Designing a nanobody against lambda NinG

An arginine sits between a glutamate and a cysteine in a loop of the NinG protein from bacteriophage lambda, a positive charge on a patch rich in acidic residues. That patch is the target site for a nanobody, which a script alters one or two swaps at a time, always starting from the running best. All structures and binding effects here are model predictions, and none is an experimental finding.

The target sequence: MAIKIKPADTWFSKCIRQASKWTCERCGSVHEPGSMGLHCSHVFSRRHRTIRWCKENAQALCFSCHQWYGGNPVDSGAWVENEIGEGVIMVLREKMNLRIRVSKLEEKEIARHYKQQYENLLAGATDFDSWQ

The starting nanobody: EVQLVESGGGLVQTGDSLRLSCAASGSTISTTTNAWFRQAPGKQRELVARVFANGWLKYADFAKVRFTISRDTAKQTVYLQMSSLRPEDTAVYYCAVIEGKRDYWGQGTQVTVSS

Folding the sequences together gives this model.
């Protein structure tokens, strides 16, 4: 079943990709701002709404690295654990297992939050704050 | 053929500083992604710091304040400046070069921090 993209997802993706300086975090390929060739890739599926918009649950990956990630779960699992740390992975699993509901009102607040974070990044901020 | 040789490790005391060096041959460090990883006994290898070809720097949380990655393109050398060292920084430190989809690794240099 296809996951519907919400405004919160759009702004979150922009934050992830802008904060990476439009650089693939695996292979280092550089993309023009706004490029469709750089994706917001998720560590755990977006179906897990408790962590869907958690900064630590996403990385900027180019198209080929994103396909590699999805097609190589053992290798990509090892890679992400080395890249973000076992402790971060454990926290994401704990949050995911809580299965806390995110209301439509909160989802709109999440979208507003990441829109502001994206504007801060364009204005020169080097990083952004996670909602979750 | 890319070859990486780490140096500068050793035994130091808590609070000391240490600079690790990674001499690269067979690649141009200004056009590659360069990284330092570390592996403590019984633990998995973990990222310390990365510098992408475009100059973007990425640090692990434990390294953001105390460690600095840099490079000298004239010497084809990547550095890790470590300050305020703690016993938990004890590990083998590896430099890595990412060129396209291929990763190249050095043999590692031991850093031991005594209390």
């Amino acid at each position: 079943m296809a996951i519907k993209i919400k405004p919160a997802d759009t702004w979150f993706s922009k934050c992830i990709r802008q904060a990476s300086k439009w650089t693939c975090e695996r292979c280092g390929s550089v993309h023009e701002p706004g490029s469709m060739g750089l994706h917001c890739s998720h560590v755990f599926s977006r179906r897990h709404r408790t962590i869907r918009w958690c900064k630590e649950n996403a990385q900027a990956l180019c198209f080929s690295c994103h396909q590699w990630y999805g097609g190589n779960p053992v290798d990509s699992g090892a890679w992400v654990e080395n890249e973000i740390g076992e402790g971060v992975i454990m926290v994401l699993r704990e949050k995911m297992n809580l299965r806390i509901r995110v209301s439509k009102l909160e989802e709109k607040e999440i979208a507003r939050h990441y829109k502001q974070q994206y504007e801060n990044l364009l204005a020169g901020a080097t990083d952004f704050d996670s909602w979750q | 053929e890319v070859q990486l040789v780490e140096s500068g490790g050793g035994l130091v005391q808590t609070g000391d500083s240490l600079r690790l060096s990674c001499a690269a041959s067979g690649s141009t460090i200004s056009t590659t992604t360069n990284a330092w990883f570390r592996q403590a006994p019984g633990k998995q290898r973990e990222l310390v710091a990365r510098v992408f070809a475009n100059g973007w720097l990425k640090y692990a949380d434990f390294a953001k304040v105390r460690f600095t990655i840099s490079r000298d393109t004239a010497k084809q050398t990547v550095y890790l400046q470590m300050s305020s060292l703690r016993p938990e920084d004890t590990a083998v430190y590896y430099c890595a070069v990412i060129e396209g989809k291929r990763d190249y690794w050095g043999q590692g240099t031991q850093v031991t921090v005594s209390s």

Residues are numbered sequentially along each chain, not by an antibody scheme. At the start, the binder leans on its second binding loop, CDR2. Its Arg50 forms a salt bridge with target Glu83, and its Lys58 pairs with target Glu25 and Glu83. Binder Phe52, Asn54 and Trp56 cover the target's stretch from Ser20 to Val30, while framework Leu47 makes a backbone hydrogen bond with target Asn82.

The first candidate combines Trp56→Tyr and Lys101→Thr. The tryptophan lies against target Ser20, Lys21, Thr23 and Glu25, and the lysine, in CDR3, grazes target Arg26 and Ser64. With these swaps, predicted affinity decreases. The tyrosine reaches only Ser20 and Lys21, so the smaller ring may cover too little, although the threonine, still grazing Arg26, could share the blame.

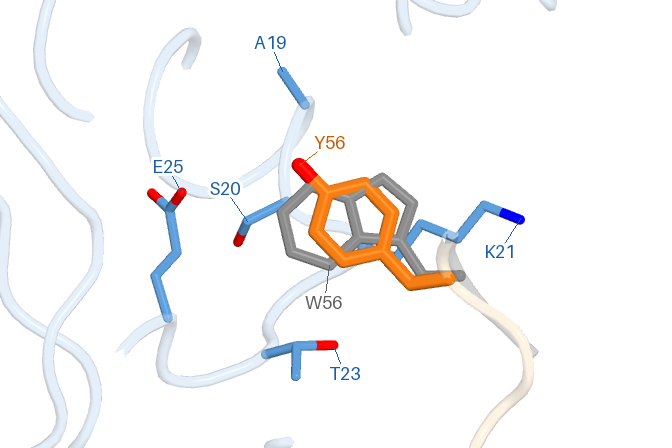
Trp56→Tyr, with the old side chain gray, the new one orange, and target residues including Ser20, Lys21, Thr23 and Glu25 blue. Throughout, dashed lines are the polar contacts of just the one model drawn; only those that persist from model to model count as bonds in the text.

Next come Asn54→Leu and Gly100→Phe. The asparagine hydrogen-bonds to target Thr23 and rests on Val30, while the CDR3 glycine brushes target Cys27. Carrying both swaps, the modelled complex appears far less stable than the running best. No reliable pose emerges. Leucine cannot supply the side-chain hydrogen bond and phenylalanine adds considerable bulk, so either could be responsible.

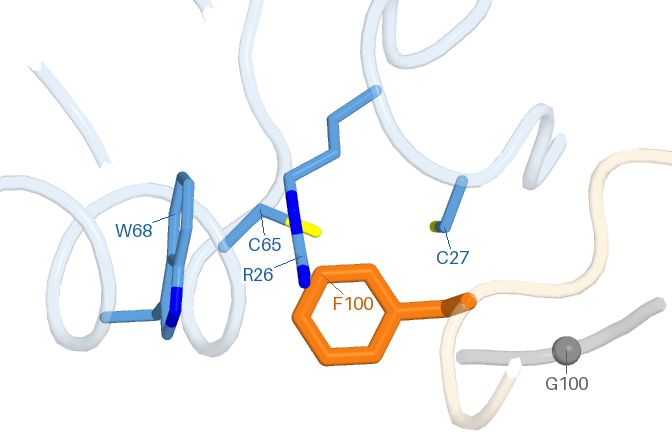
Gly100→Phe, laid onto the earlier pose beside target Arg26, Cys27, Cys65 and Trp68.

Gly100→Ser alone makes a smaller change beside target Cys27. The binder bearing it is predicted to stick worse than the running best. Serine contacts target Cys27 and Ser64 and gains a backbone hydrogen bond to Arg26, and binder Thr33 and Glu99 add bonds to the same loop. However, binder Leu47 loses its bond to target Asn82, and binder Asn54 loses both its contacts. The binder seems to trade established anchors for less useful ones.

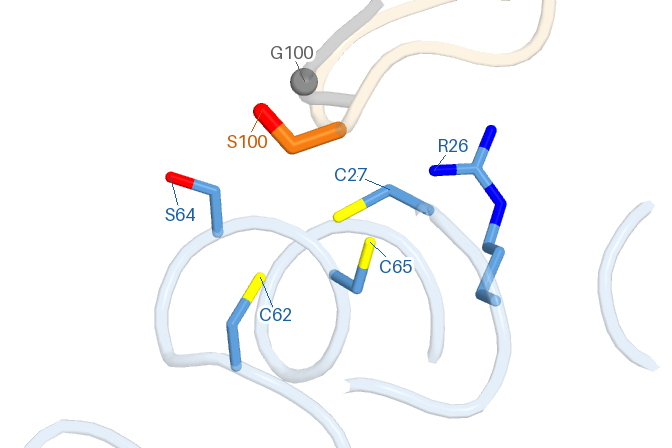
Gly100→Ser in the new pose, with target Arg26, Cys27 and Ser64.

Leu57→Glu in CDR2 and Arg102→Thr in CDR3 replace residues with no lasting target contact. Computed affinity turns out higher, and this candidate becomes the running best. Neither new residue holds the target, so their contacts do not explain the gain.

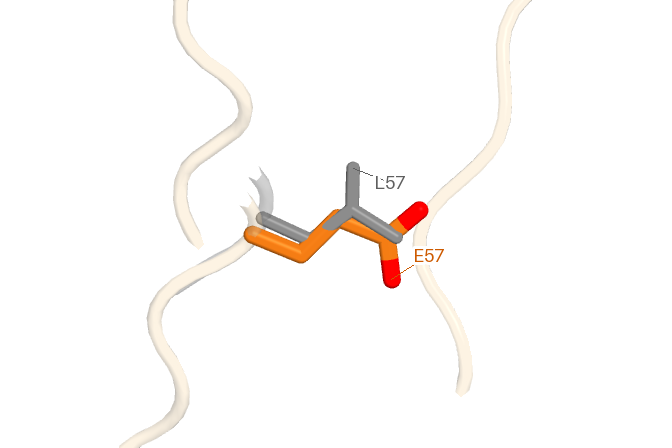
Leu57→Glu, with no target residue close enough to draw.

Arg50→Met and Lys101→Phe alter the arginine paired with target Glu83 and the lysine that now rests against target Cys27 and Cys65. Set against the running best, this variant is predicted to be a far weaker binder. It has no dependable pose. Losing the salt bridge is a plausible cause, though the new ring may contribute.

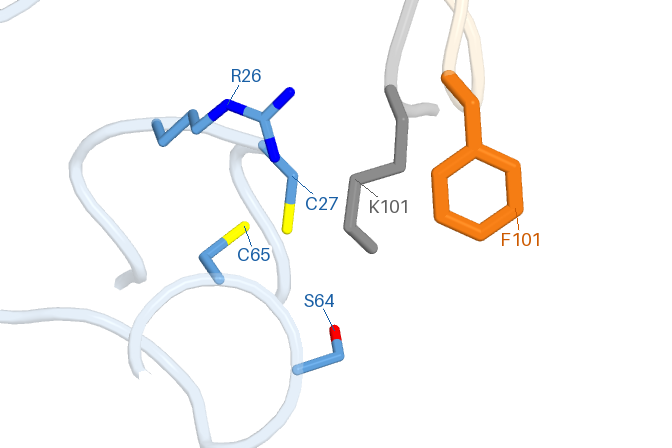
Lys101→Phe, laid onto the earlier pose beside target Arg26, Cys27, Ser64 and Cys65.

Gly100→Leu and Lys101→His change neighbors in CDR3, where the glycine skims target Cys27 and the lysine meets Cys27 and Cys65. When both are applied, binding is expected to weaken sharply. Leucine settles against Cys27, but histidine finds no steady partner. The added packing apparently cannot offset the loss of the lysine's reach, the glycine's flexibility, or both.

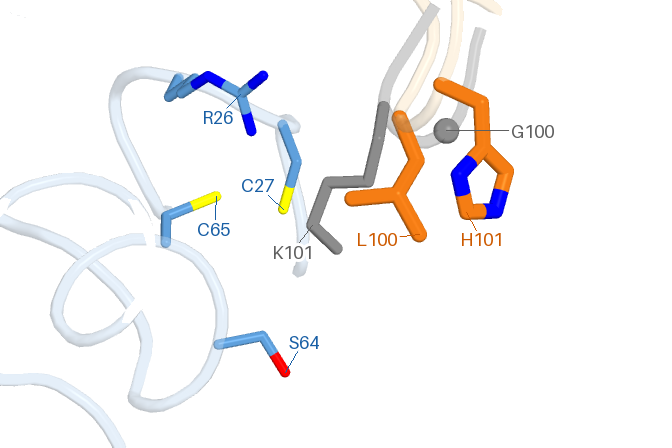
Gly100→Leu and Lys101→His with target Arg26, Cys27, Ser64 and Cys65.

Phe52→Tyr adds a hydroxyl to the ring lying over target Thr23, Glu25 and Gly28. With this swap, predicted affinity increases, and the tyrosine is carried forward. The ring keeps its packing and gains a hydrogen bond to the backbone of Glu25. That bond likely explains the gain, since it satisfies a polar group on the target loop without giving up the aromatic fit.

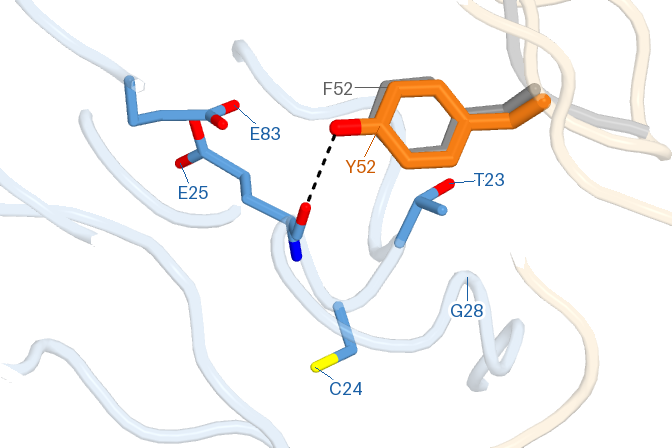
Phe52→Tyr with target Thr23, Glu25 and Gly28.

The next candidate pairs Arg50→Gly with Lys101→Arg. The old arginine bridges to target Glu83, and the lysine touches target Cys27 and Cys65 and now hydrogen-bonds to Ser64. The modelled complex appears less stable than the running best. The binder docks differently, with glycine out of contact and the new arginine pairing with target Glu25, touching target Glu56 and Ile84, and bonding to the backbone of target Ala58. Binder Arg50 may help set the original orientation.

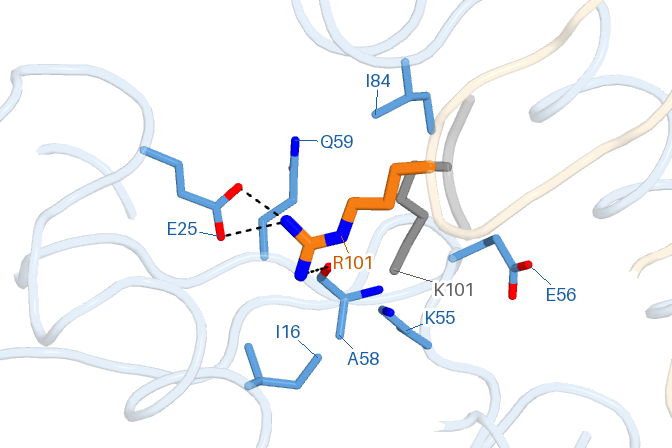
Lys101→Arg in the new pose, with target Glu25, Glu56, Ala58 and Ile84.

Tyr52→Glu replaces the ring that covers target Thr23, Glu25 and Gly28 and bonds to the Glu25 backbone. The binder bearing it is predicted to stick far worse than the running best. The pose changes, leaving the glutamate just within reach of target Lys95. Probably the flat packing surface is missed, and a negative charge is unwelcome near Glu25.

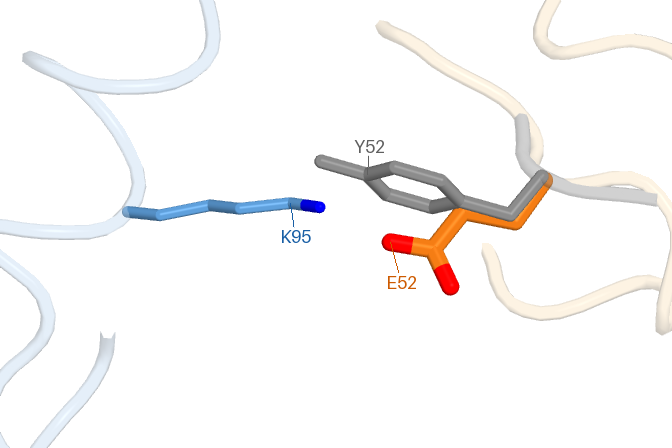
Tyr52→Glu in the new pose, with target Lys95.

Arg50→Phe changes only the arginine that pairs with target Glu83. Computed affinity turns out much lower, and the binder cannot be placed with confidence. Methionine, glycine and phenylalanine all lack the positive charge, and this lone swap supports the inference that the salt bridge matters.

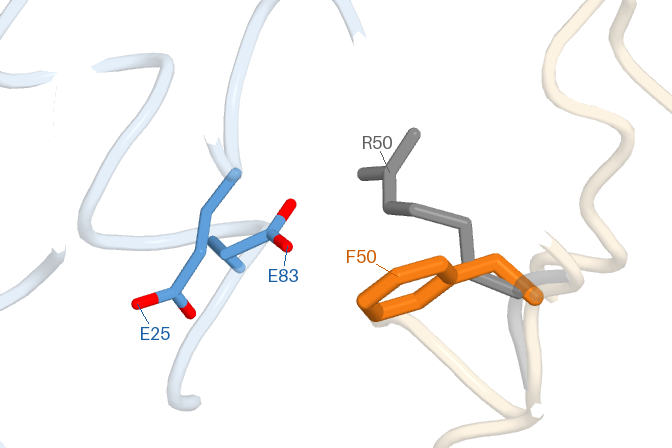
Arg50→Phe, laid onto the earlier pose beside target Glu25 and Glu83.

Tyr52→Phe and Lys101→Arg involve the tyrosine bonded to the backbone of target Glu25 and the lysine contacting target Cys27, Ser64 and Cys65. Against the running best, this variant is a weaker binder in the prediction. Phenylalanine keeps the packing but loses the hydrogen bond. Arginine still bonds to Ser64 but brings its charge close to target Arg26. Both the missing bond and the repulsion could cost something.

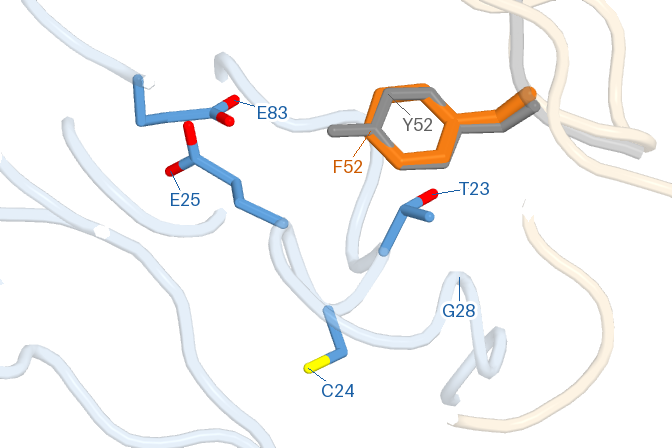
Tyr52→Phe with target Thr23, Glu25 and Gly28.

Thr33→Val exchanges a hydroxyl for a methyl in CDR1, where the threonine lightly touches target Cys27 and Gly28. When it is applied, binding is expected to stay about the same, and the running best keeps threonine. Valine makes the same faint contacts, though binder Lys101 slips off Cys27. The hydroxyl seems to matter little here.

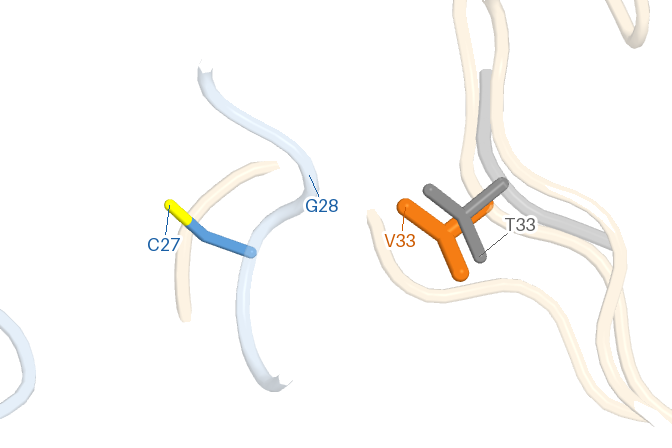
Thr33→Val with target Cys27 and Gly28.

Asn54→Gln and Trp56→Leu return to CDR2, where the asparagine holds target Thr23 and Val30 and the tryptophan spans target Ser20, Lys21, Thr23 and Glu25. With this pair, predicted affinity falls steeply. No trustworthy pose remains. Glutamine may be too long for the hydrogen bond, or leucine too small to replace the broad ring.

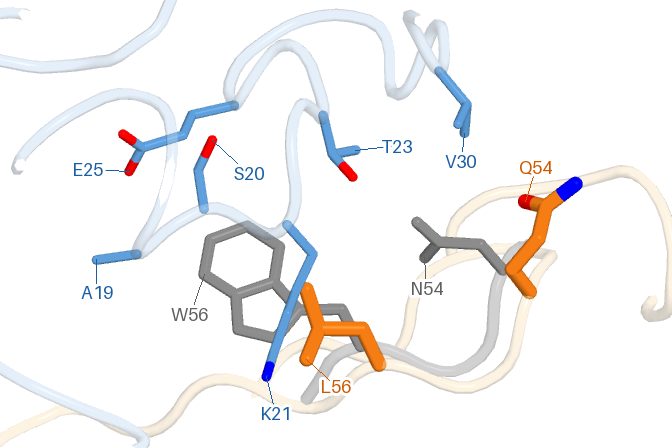
Asn54→Gln and Trp56→Leu, laid onto the earlier pose beside target Ser20, Lys21, Thr23, Glu25 and Val30.

Gly100→Ser now comes with Lys101→Asn. The glycine brushes target Cys27, and the lysine engages target Cys27, Ser64 and Cys65. Carrying these swaps, the modelled complex appears much less stable than the running best. Serine again meets Cys27 and makes a backbone bond to target Arg26, which the asparagine only grazes. Binder Thr33 gains a bond to Cys27, but binder Leu47 leaves target Glu83 and bonds differently to Asn82. As before, gains around the serine seem to unsettle the framework contact.

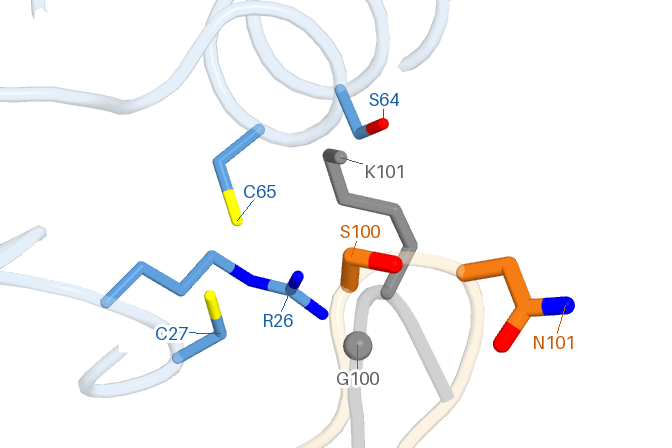
Gly100→Ser and Lys101→Asn in the new pose, with target Arg26, Cys27, Ser64 and Cys65.

Ile98→Thr and Lys101→Leu change a CDR3 isoleucine that skims target Arg26 and the same lysine beside target Cys27, Ser64 and Cys65. The binder bearing them is predicted to stick better than the running best, and both are kept. Threonine still only skims Arg26. Leucine nestles against target Arg26 and Trp68 and makes a backbone hydrogen bond to that arginine, which also gains a salt bridge with binder Asp103. An uncharged, greasy side chain plausibly suits the arginine's stem and the tryptophan's ring, though neither swap is tested alone.

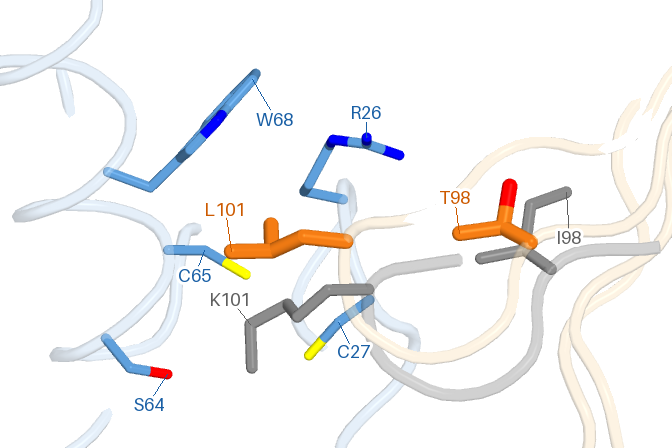
Ile98→Thr and Lys101→Leu with target Arg26, Cys27, Cys65 and Trp68.

Asn54→Ile replaces the amide that bonds to target Thr23 and leans on Val30. Computed affinity turns out far lower. Isoleucine keeps Val30 but loses the hydrogen bond, and binder Leu101 lets go of target Arg26 and Trp68. This suggests that the small polar anchor helps position the whole binder.

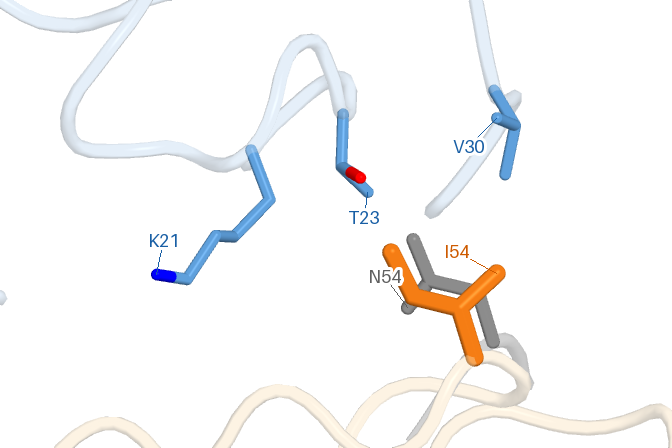
Asn54→Ile with target Lys21, Thr23 and Val30.

Gly100→Pro and Leu101→Phe alter the glycine grazing target Arg26 and Cys27 and the leucine against target Arg26 and Trp68. When they are applied, binding is expected to weaken. Neither new residue keeps a steady contact, and binder Asp103 loses its salt bridge. Proline's rigid backbone or phenylalanine's bulk may keep CDR3 from seating.

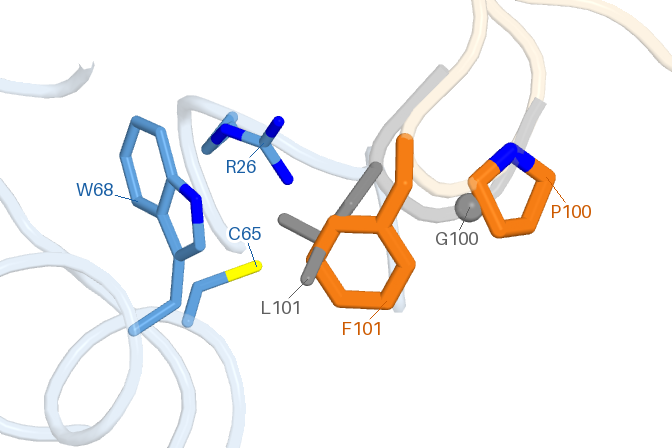
Gly100→Pro and Leu101→Phe with target Arg26, Cys65 and Trp68.

The best design overall carries Phe52→Tyr, Leu57→Glu, Ile98→Thr, Lys101→Leu and Arg102→Thr. It is predicted to bind far better than the starting nanobody, with a confidently modelled interface.

Its sequence: EVQLVESGGGLVQTGDSLRLSCAASGSTISTTTNAWFRQAPGKQRELVARVYANGWEKYADFAKVRFTISRDTAKQTVYLQMSSLRPEDTAVYYCAVTEGLTDYWGQGTQVTVSS

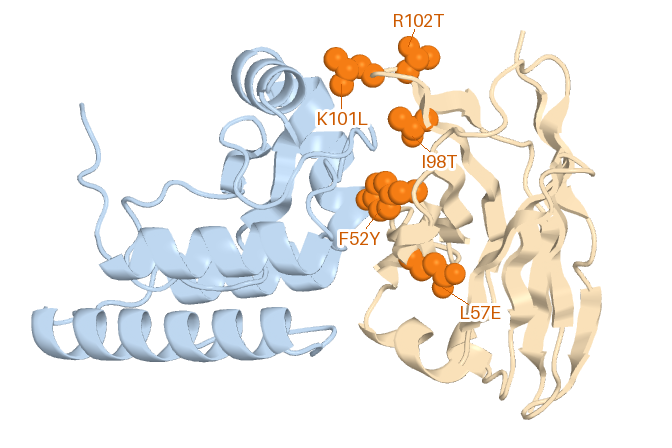
The whole final complex, with the target pale blue, the binder pale orange, and side chains that differ from the start as orange spheres.

Against NinG, the predictions favor a binder anchored by CDR2. Its Arg50 and Lys58 offer positive charge to the acidic pair of target Glu25 and Glu83. Position 52 does best with tyrosine, whose ring packs while its hydroxyl reaches the target backbone. Position 54 appears to need a short amide for target Thr23, and position 56 a broad ring, although that tryptophan is only ever changed alongside another residue. In the framework, Phe37 and Leu47 meet target Asn82, Gln44 touches target Glu86, and Lys64 pairs with target Asp127. These, like binder Lys58, go untested.

In CDR3, the predictions favor glycine at 100, leucine at 101 against target Arg26 and Trp68, and an aspartate at 103 to pair with that arginine. They argue against removing the charge at binder position 50, putting an acid at 52, making 54 hydrophobic, or giving 100 a side chain, and against new contacts that come at the expense of existing anchors.